The target is a glycerophosphodiester phosphodiesterase family protein from Cellulomonas.

Target sequence: MHARPRDGRGRSPVGRASRARHRPLAPRYADGVGLCKDRVLPRTPDGRLAPPTSVVRDAHREHLTVHAWTFRRENTFLPTDLRRGDDPAGTGDLAAELRAFVGAGGDGLFTDNPDVAVAALGARP

The starting design is a 64-residue minibinder: QIKISGKSEPPPGKIEVELVKMLDGSYLVVIQLPDGHFIIPKIIKNPEEAEKVFEEAKEFLKKL

Modelled complex:
Amino acid sequence: MHARPRDGRGRSPVGRASRARHRPLAPRYADGVGLCKDRVLPRTPDGRLAPPTSVVRDAHREHLTVHAWTFRRENTFLPTDLRRGDDPAGTGDLAAELRAFVGAGGDGLFTDNPDVAVAALGARP
Amino acid sequence: QIKISGKSEPPPGKIEVELVKMLDGSYLVVIQLPDGHFIIPKIIKNPEEAEKVFEEAKEFLKKL
């Protein structure tokens, strides 16, 4: 697992350069954006995985890829309906969360568990 | 094709540029915002081009 020094972090489009005669050009000049995974896959009030937001569809309309962070296998990081057992540090169903993200149209992701992601998502020729 | 990278660090509280290598060998030049969201100005396959774009982005931010 090698994510150094290239760890993913999320951010809105930059608007700072707009003080000139061009506003706001960053999204039109960018290939993509990175968002917290909850912006794509929100949670219900009791912590379950909710249906995806429109954020991927909206980004794709603007020709932007969506990359989300951070997918992690431990129960404490997962929606409550994807947890396994009672141990917050125990391994839950990260594969299901990853498949939901791809099903929502996600283009890339940052994970502590790339082996899980490859097994769940990347095996298809 | 879904792009996969390893764990991210906590948000830095300032604007930063990162060079991220994805498992498929592509590179993201990433402008990270203080709140943790980021913009990907360019997705690049060539490692020498990726390094050049990364250095250019860093120089650009010094002028902000």

The site includes two target strands, D31 to C36 and G108 to T111, along with H67, W69 and nearby helices. The binder pairs its first and fourth strands with these two through backbone hydrogen bonds. All structures and binding outcomes here are computed predictions, not measurements. Each variant mutates the parent, the best binder so far.

Imagine changing I to L at position 2, G to M at 36, H to W at 37 and F to V at 38. How would affinity compare?

Result: Predicted affinity is far lower. In the parent, I2 nestles against target F101, V102 and L121, H37 hydrogen-bonds to target R39, and F38 meets target W69 and F110. The variant cannot be placed reliably, so any of these disturbances could matter.

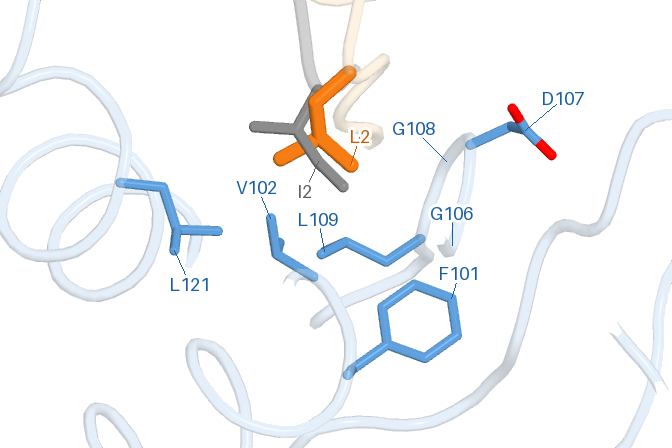
I to L at position 2, old side chain gray and new orange, with target F101, V102 and L121 in blue. Here and below, any dashes link polar atoms that lie close in one sampled model; the discussion ignores those that don't recur across predictions.

Better, worse or tie: K to Q at position 21, Q to E at 32, F to A at 38 and K to Y at 42?

Result: Far worse, by prediction, with no dependable pose. Of these binder residues only F38 makes substantial contact, so losing its ring is the likeliest cause.

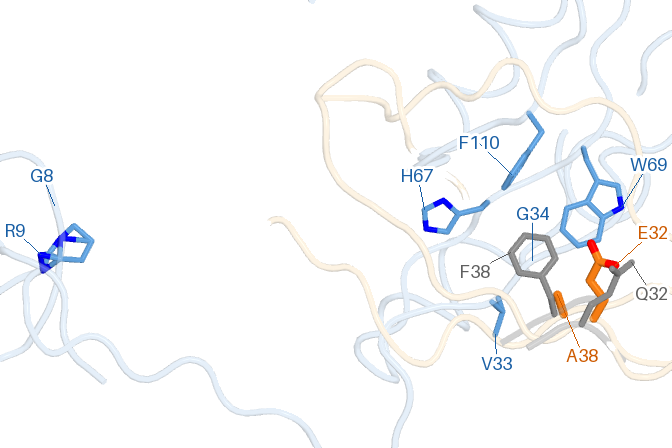
F to A at position 38 and Q to E at 32, with target G34, W69 and F110.

What are L to P at position 33 and F to Y at 38 likely to do to binding?

Result: Likely diminish it. Binder L33 has no stable contact, but proline could distort its strand, while tyrosine keeps a ring at 38. With the pose uncertain, neither can be singled out.

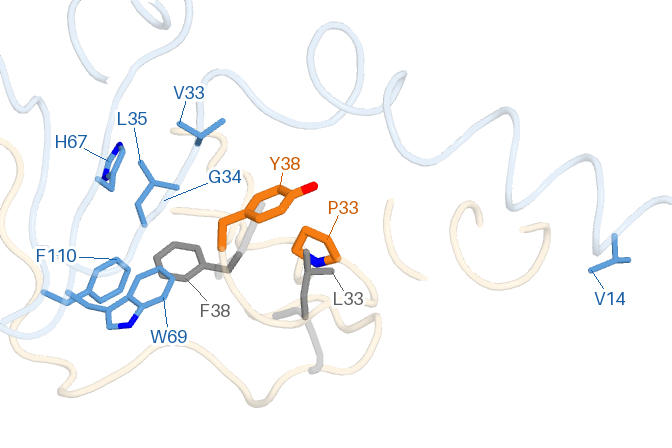
F to Y at position 38 and L to P at 33, with target L35, W69 and F110.

Would L to W at position 19 and I to V at 39 hurt the binder's grip?

Result: Yes, predicted binding weakens. Both strand residues have little or no contact in the parent, and the variant's placement is unreliable, so contacts do not explain the loss.

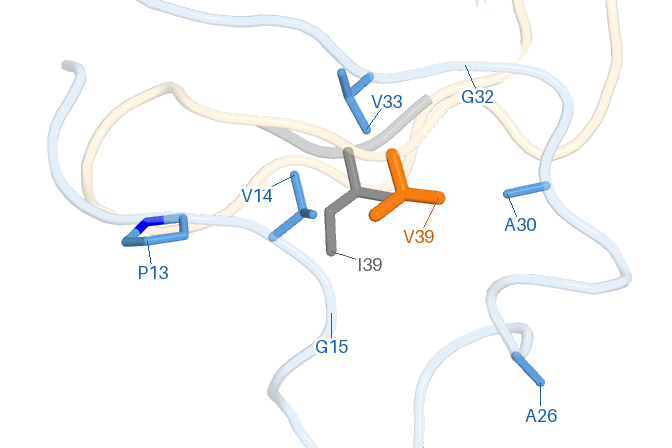
I to V at position 39, with target A26, A30 and G32.

Can you say whether E to R at position 18, L to K at 19, F to N at 38 and I to L at 40 raise binding?

Result: They don't; they lower predicted binding. No trustworthy pose emerges. Removing the ring at 38, or reshaping binder I40 where it meets target V33 and H67, may loosen the fourth strand's fit.

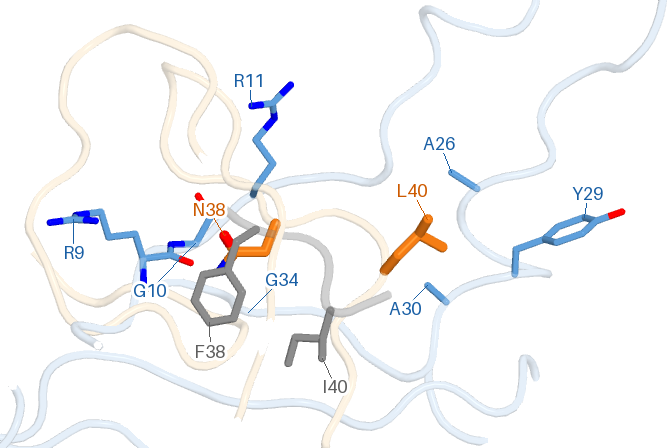
F to N at position 38 and I to L at 40, laid onto the parent's pose, with target Y29, A30 and G34.

Do K to R at position 3 and I to K at 43 strengthen binding?

Result: No, modeled binding gets weaker. The parent's K3 pairs its backbone with target D107 and L109, while I43 both touches and hydrogen-bonds to target D31. Lysine might seem to suit that aspartate, but the pose is too uncertain to show what happens.

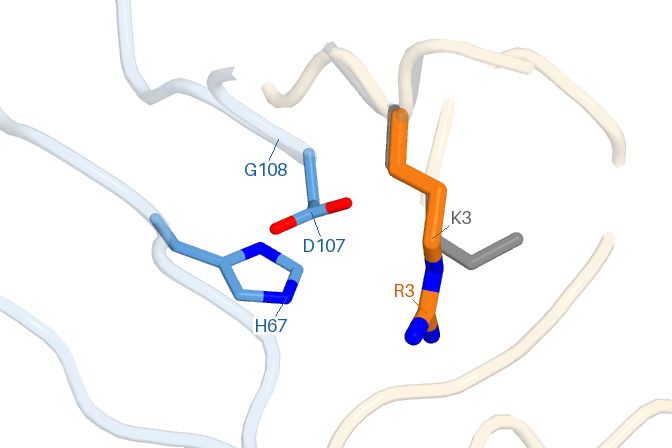
K to R at position 3, with target H67, D107 and G108.

Imagine only S to A at position 5 and P to L at 41. How would affinity compare?

Result: Predicted affinity is far higher, and this variant becomes the parent. Binder position 5 still bonds to the backbone of target L109 and T111 and rests on F110, while 41 still bonds to target D31. The pose shifts, but these contacts do not explain the gain. Alanine may suit the nonpolar ring, or removing proline may relax the fourth strand.

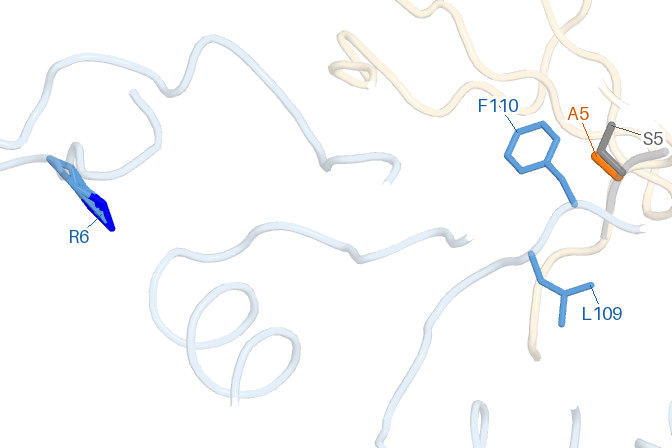
S to A at position 5, with target L109 and F110.

Better, worse or tie: Q to Y at position 1, S to P at 8, I to V at 39 and L to F at 41?

Result: Worse, as modeled. Binder V39 reaches target P27, but position 41 loses its backbone bond to target D31, and binder K7 loses one to target T111. Frayed pairing along both strands may outweigh the added packing.

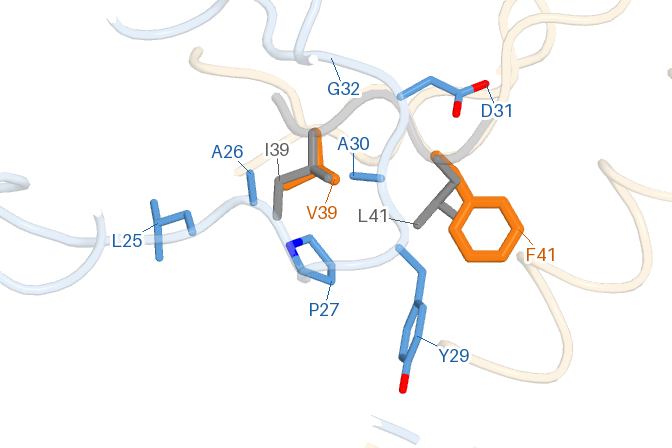
L to F at position 41 and I to V at 39, with target P27, Y29 and D31.

What are S to P at position 8 and E to Y at 9 likely to do?

Result: Likely reduce binding. The binder's new Y9 meets target W69, so the contacts alone would suggest a gain. Proline at 8, shared with the previous variant, may constrain this loop unfavorably.

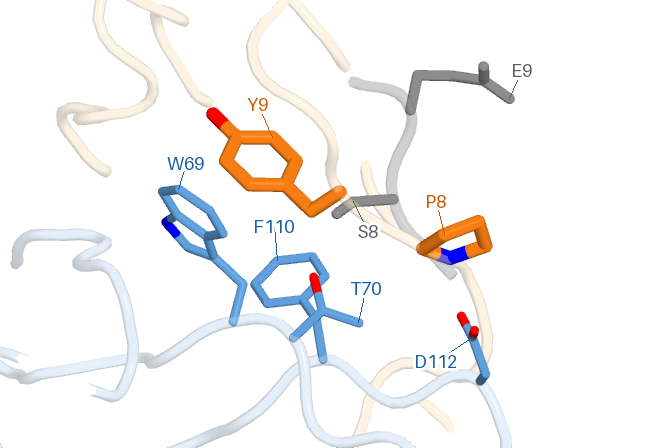
S to P at position 8 and E to Y at 9, with target W69, T70 and D112.

Would K to Y at position 3, V to R at 30, F to Y at 38 and I to T at 44 hurt the grip?

Result: No, the predicted grip improves, and all four mutations carry forward. Binder Y3 and Y38 keep their predecessors' contacts, and T44 makes no lasting one. As the pose shifts, binder I43 leaves target D31, but R30 and L28 gain contact with target F110. Arginine's long side chain may help cover that ring.

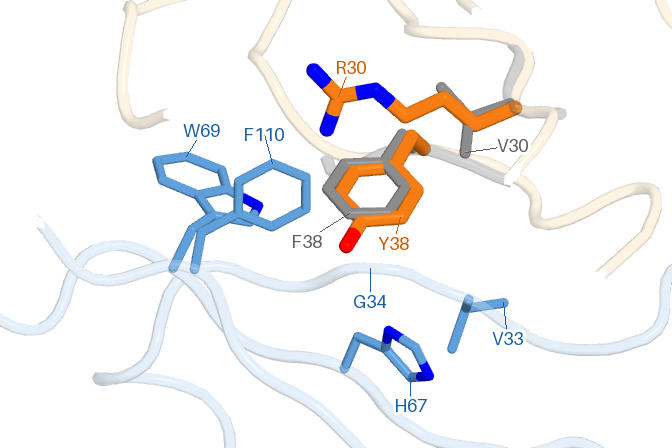
F to Y at position 38 and V to R at 30, the old binder laid onto the new pose, with target W69 and F110.

Can you say whether Y to F at position 38 and K to S at 63 raise binding?

Result: They don't; predicted binding is about flat, and the parent stays. Either ring at 38 lies against target G34, W69 and F110, suggesting the hydroxyl matters little. Position 63, on the binder's helix, has no steady partner either way.

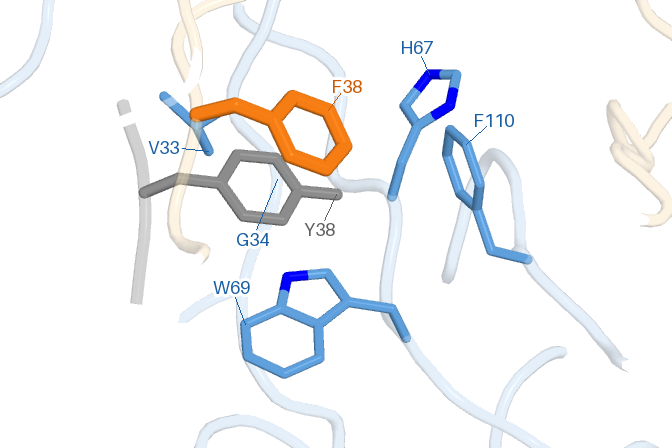
Y to F at position 38, with target G34, W69 and F110.

Do E to D at position 18 and K to W at 58 strengthen binding?

Result: Yes, computed binding strengthens, making this the new parent. Position 18 gives up only glancing contact with target R4 and R6. On the binder's helix, W58 now lies against target R11 and P13, where lysine had no stable contact. A broad indole suits arginine and proline surfaces, plausibly explaining the gain.

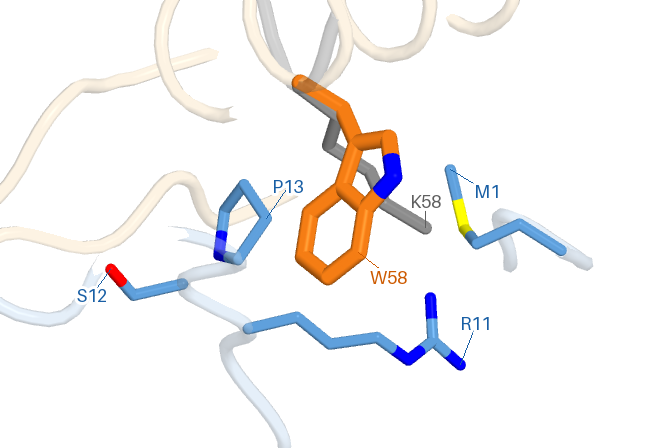
K to W at position 58, the old binder laid onto the new pose, with target R11 and P13.

Imagine E to Q at position 16, V to R at 17, I to A at 39 and K to S at 62. How would affinity compare?

Result: Predicted affinity is far lower. Position 16 lets go of target R11, and the small A39 no longer packs against target A30. Binder G36 and H37 also lose hydrogen bonds to target W69 and C36, suggesting a less well seated fourth strand.

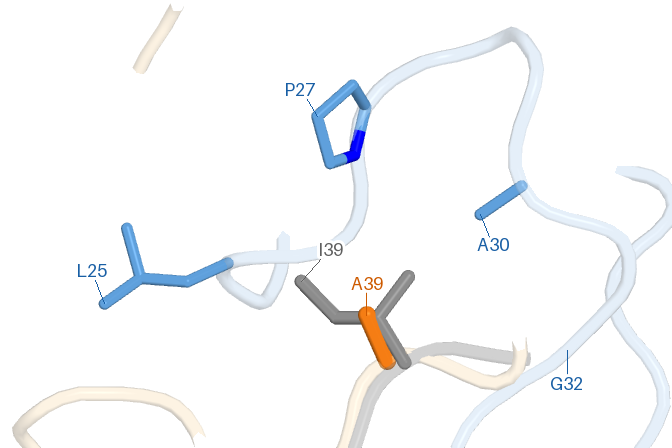
I to A at position 39, with target A30 and G32.

Better, worse or tie: G to L at position 6, I to V at 15, L to N at 19 and I to V at 40?

Result: Worse, by prediction. Binder V40 keeps the same partners, L6 gains target P114, and V15 and N19 add backbone bonds. However, position 15 loses its packing against target R16 and A17, and binder S8 leaves target F110. Those losses, or replacing a flexible glycine, may cost more.

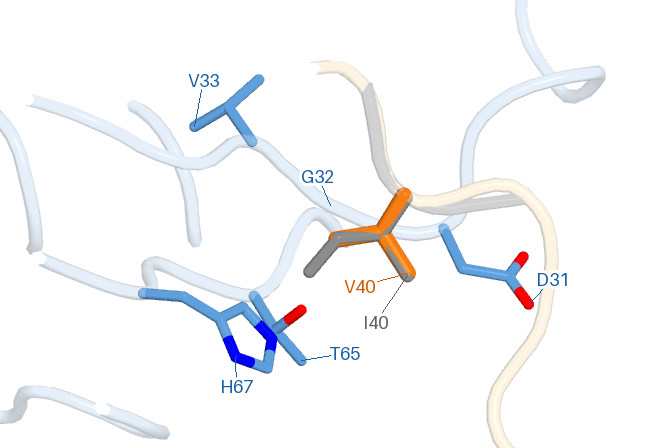
I to V at position 40, with target D31, V33 and H67.

What are Y to V at position 3, D to E at 18, L to N at 23 and H to S at 37 likely to do?

Result: Likely diminish binding greatly. Binder V3 keeps its backbone bonds but loses target H67. Binder S37 only grazes target L35 and W69 and lacks histidine's hydrogen bond to target C36. Both replacements seem too short to do the rings' work.

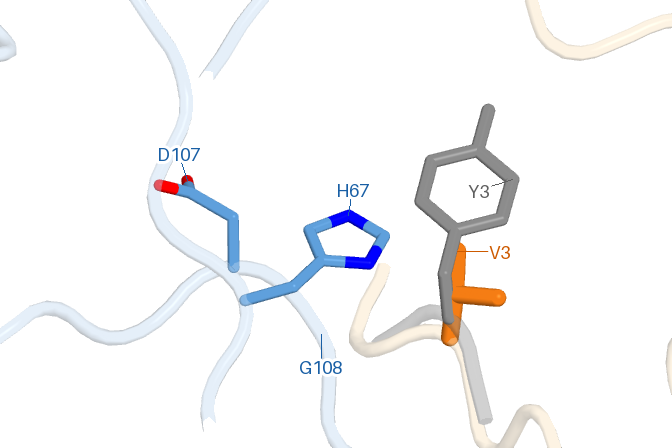
Y to V at position 3, with target H67, D107 and G108.

Would I to M at position 2, E to H at 16, R to Q at 30 and Y to E at 38 hurt the grip?

Result: Yes, modeled binding weakens sharply. Binder M2 misses target L121, and H16 trades target R11 for R4. Binder E38 hydrogen-bonds to target W69, but positions 8, 20, 30 and 38 all stop packing against target F110. New polar bonds probably cannot repay uncovering that hydrophobic ring.

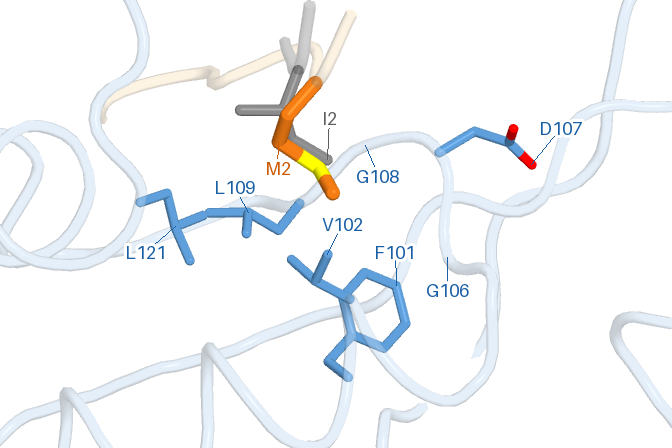
I to M at position 2, with target F101, V102 and L121.

Can you say whether E to D at position 16 and E to Y at 51 raise binding?

Result: They don't; expected binding is roughly unchanged, and the parent stays. Binder Y51 finds no stable partner, and the shorter D16 loses target R11. New contacts, from binder I4 to target A123 and binder S8 to target D112, may compensate.

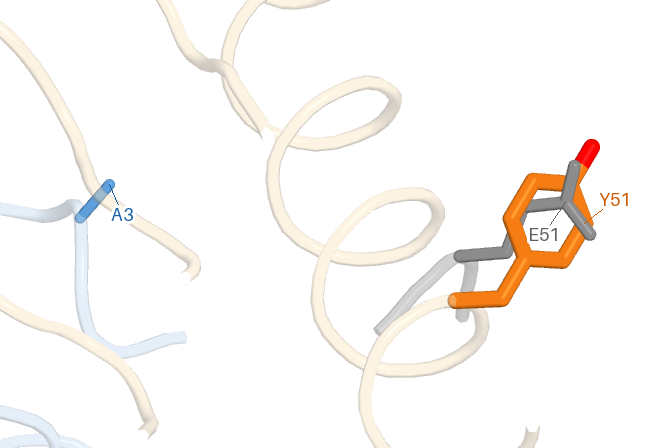
E to Y at position 51, with target A3.

The best design overall, predicted to bind far better than the start, carries the new residues Y3, A5, D18, R30, Y38, L41, T44 and W58.

Its sequence: QIYIAGKSEPPPGKIEVDLVKMLDGSYLVRIQLPDGHYIILKITKNPEEAEKVFEEAWEFLKKL

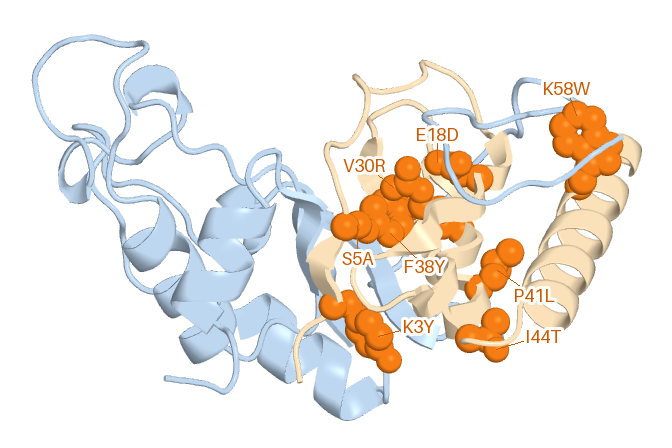
The final complex, target pale blue and binder pale orange, with side chains that differ from the start as orange spheres.

The predictions favor a binder that pairs backbones with both target strands, through positions 3, 5 and 7 on one side and 38 and 40 on the other. Around that frame they favor isoleucine at 2 for the hydrophobic patch, a small alanine at 5, tyrosine at 3 against target H67, histidine at 37 for packing and hydrogen bonding, and isoleucines at 39 and 40 followed by leucine. Target W69 and F110 appear to want an aromatic ring at binder position 38, either F or Y, with a long side chain such as arginine at 30. Tryptophan at 58 extends the interface to target R11 and P13.

The predictions disfavor variants with small or nonaromatic polar residues at 38, shortened side chains at 37 or 39, or proline at 8 or 33. Because the mutations came in groups, each of these preferences remains an inference.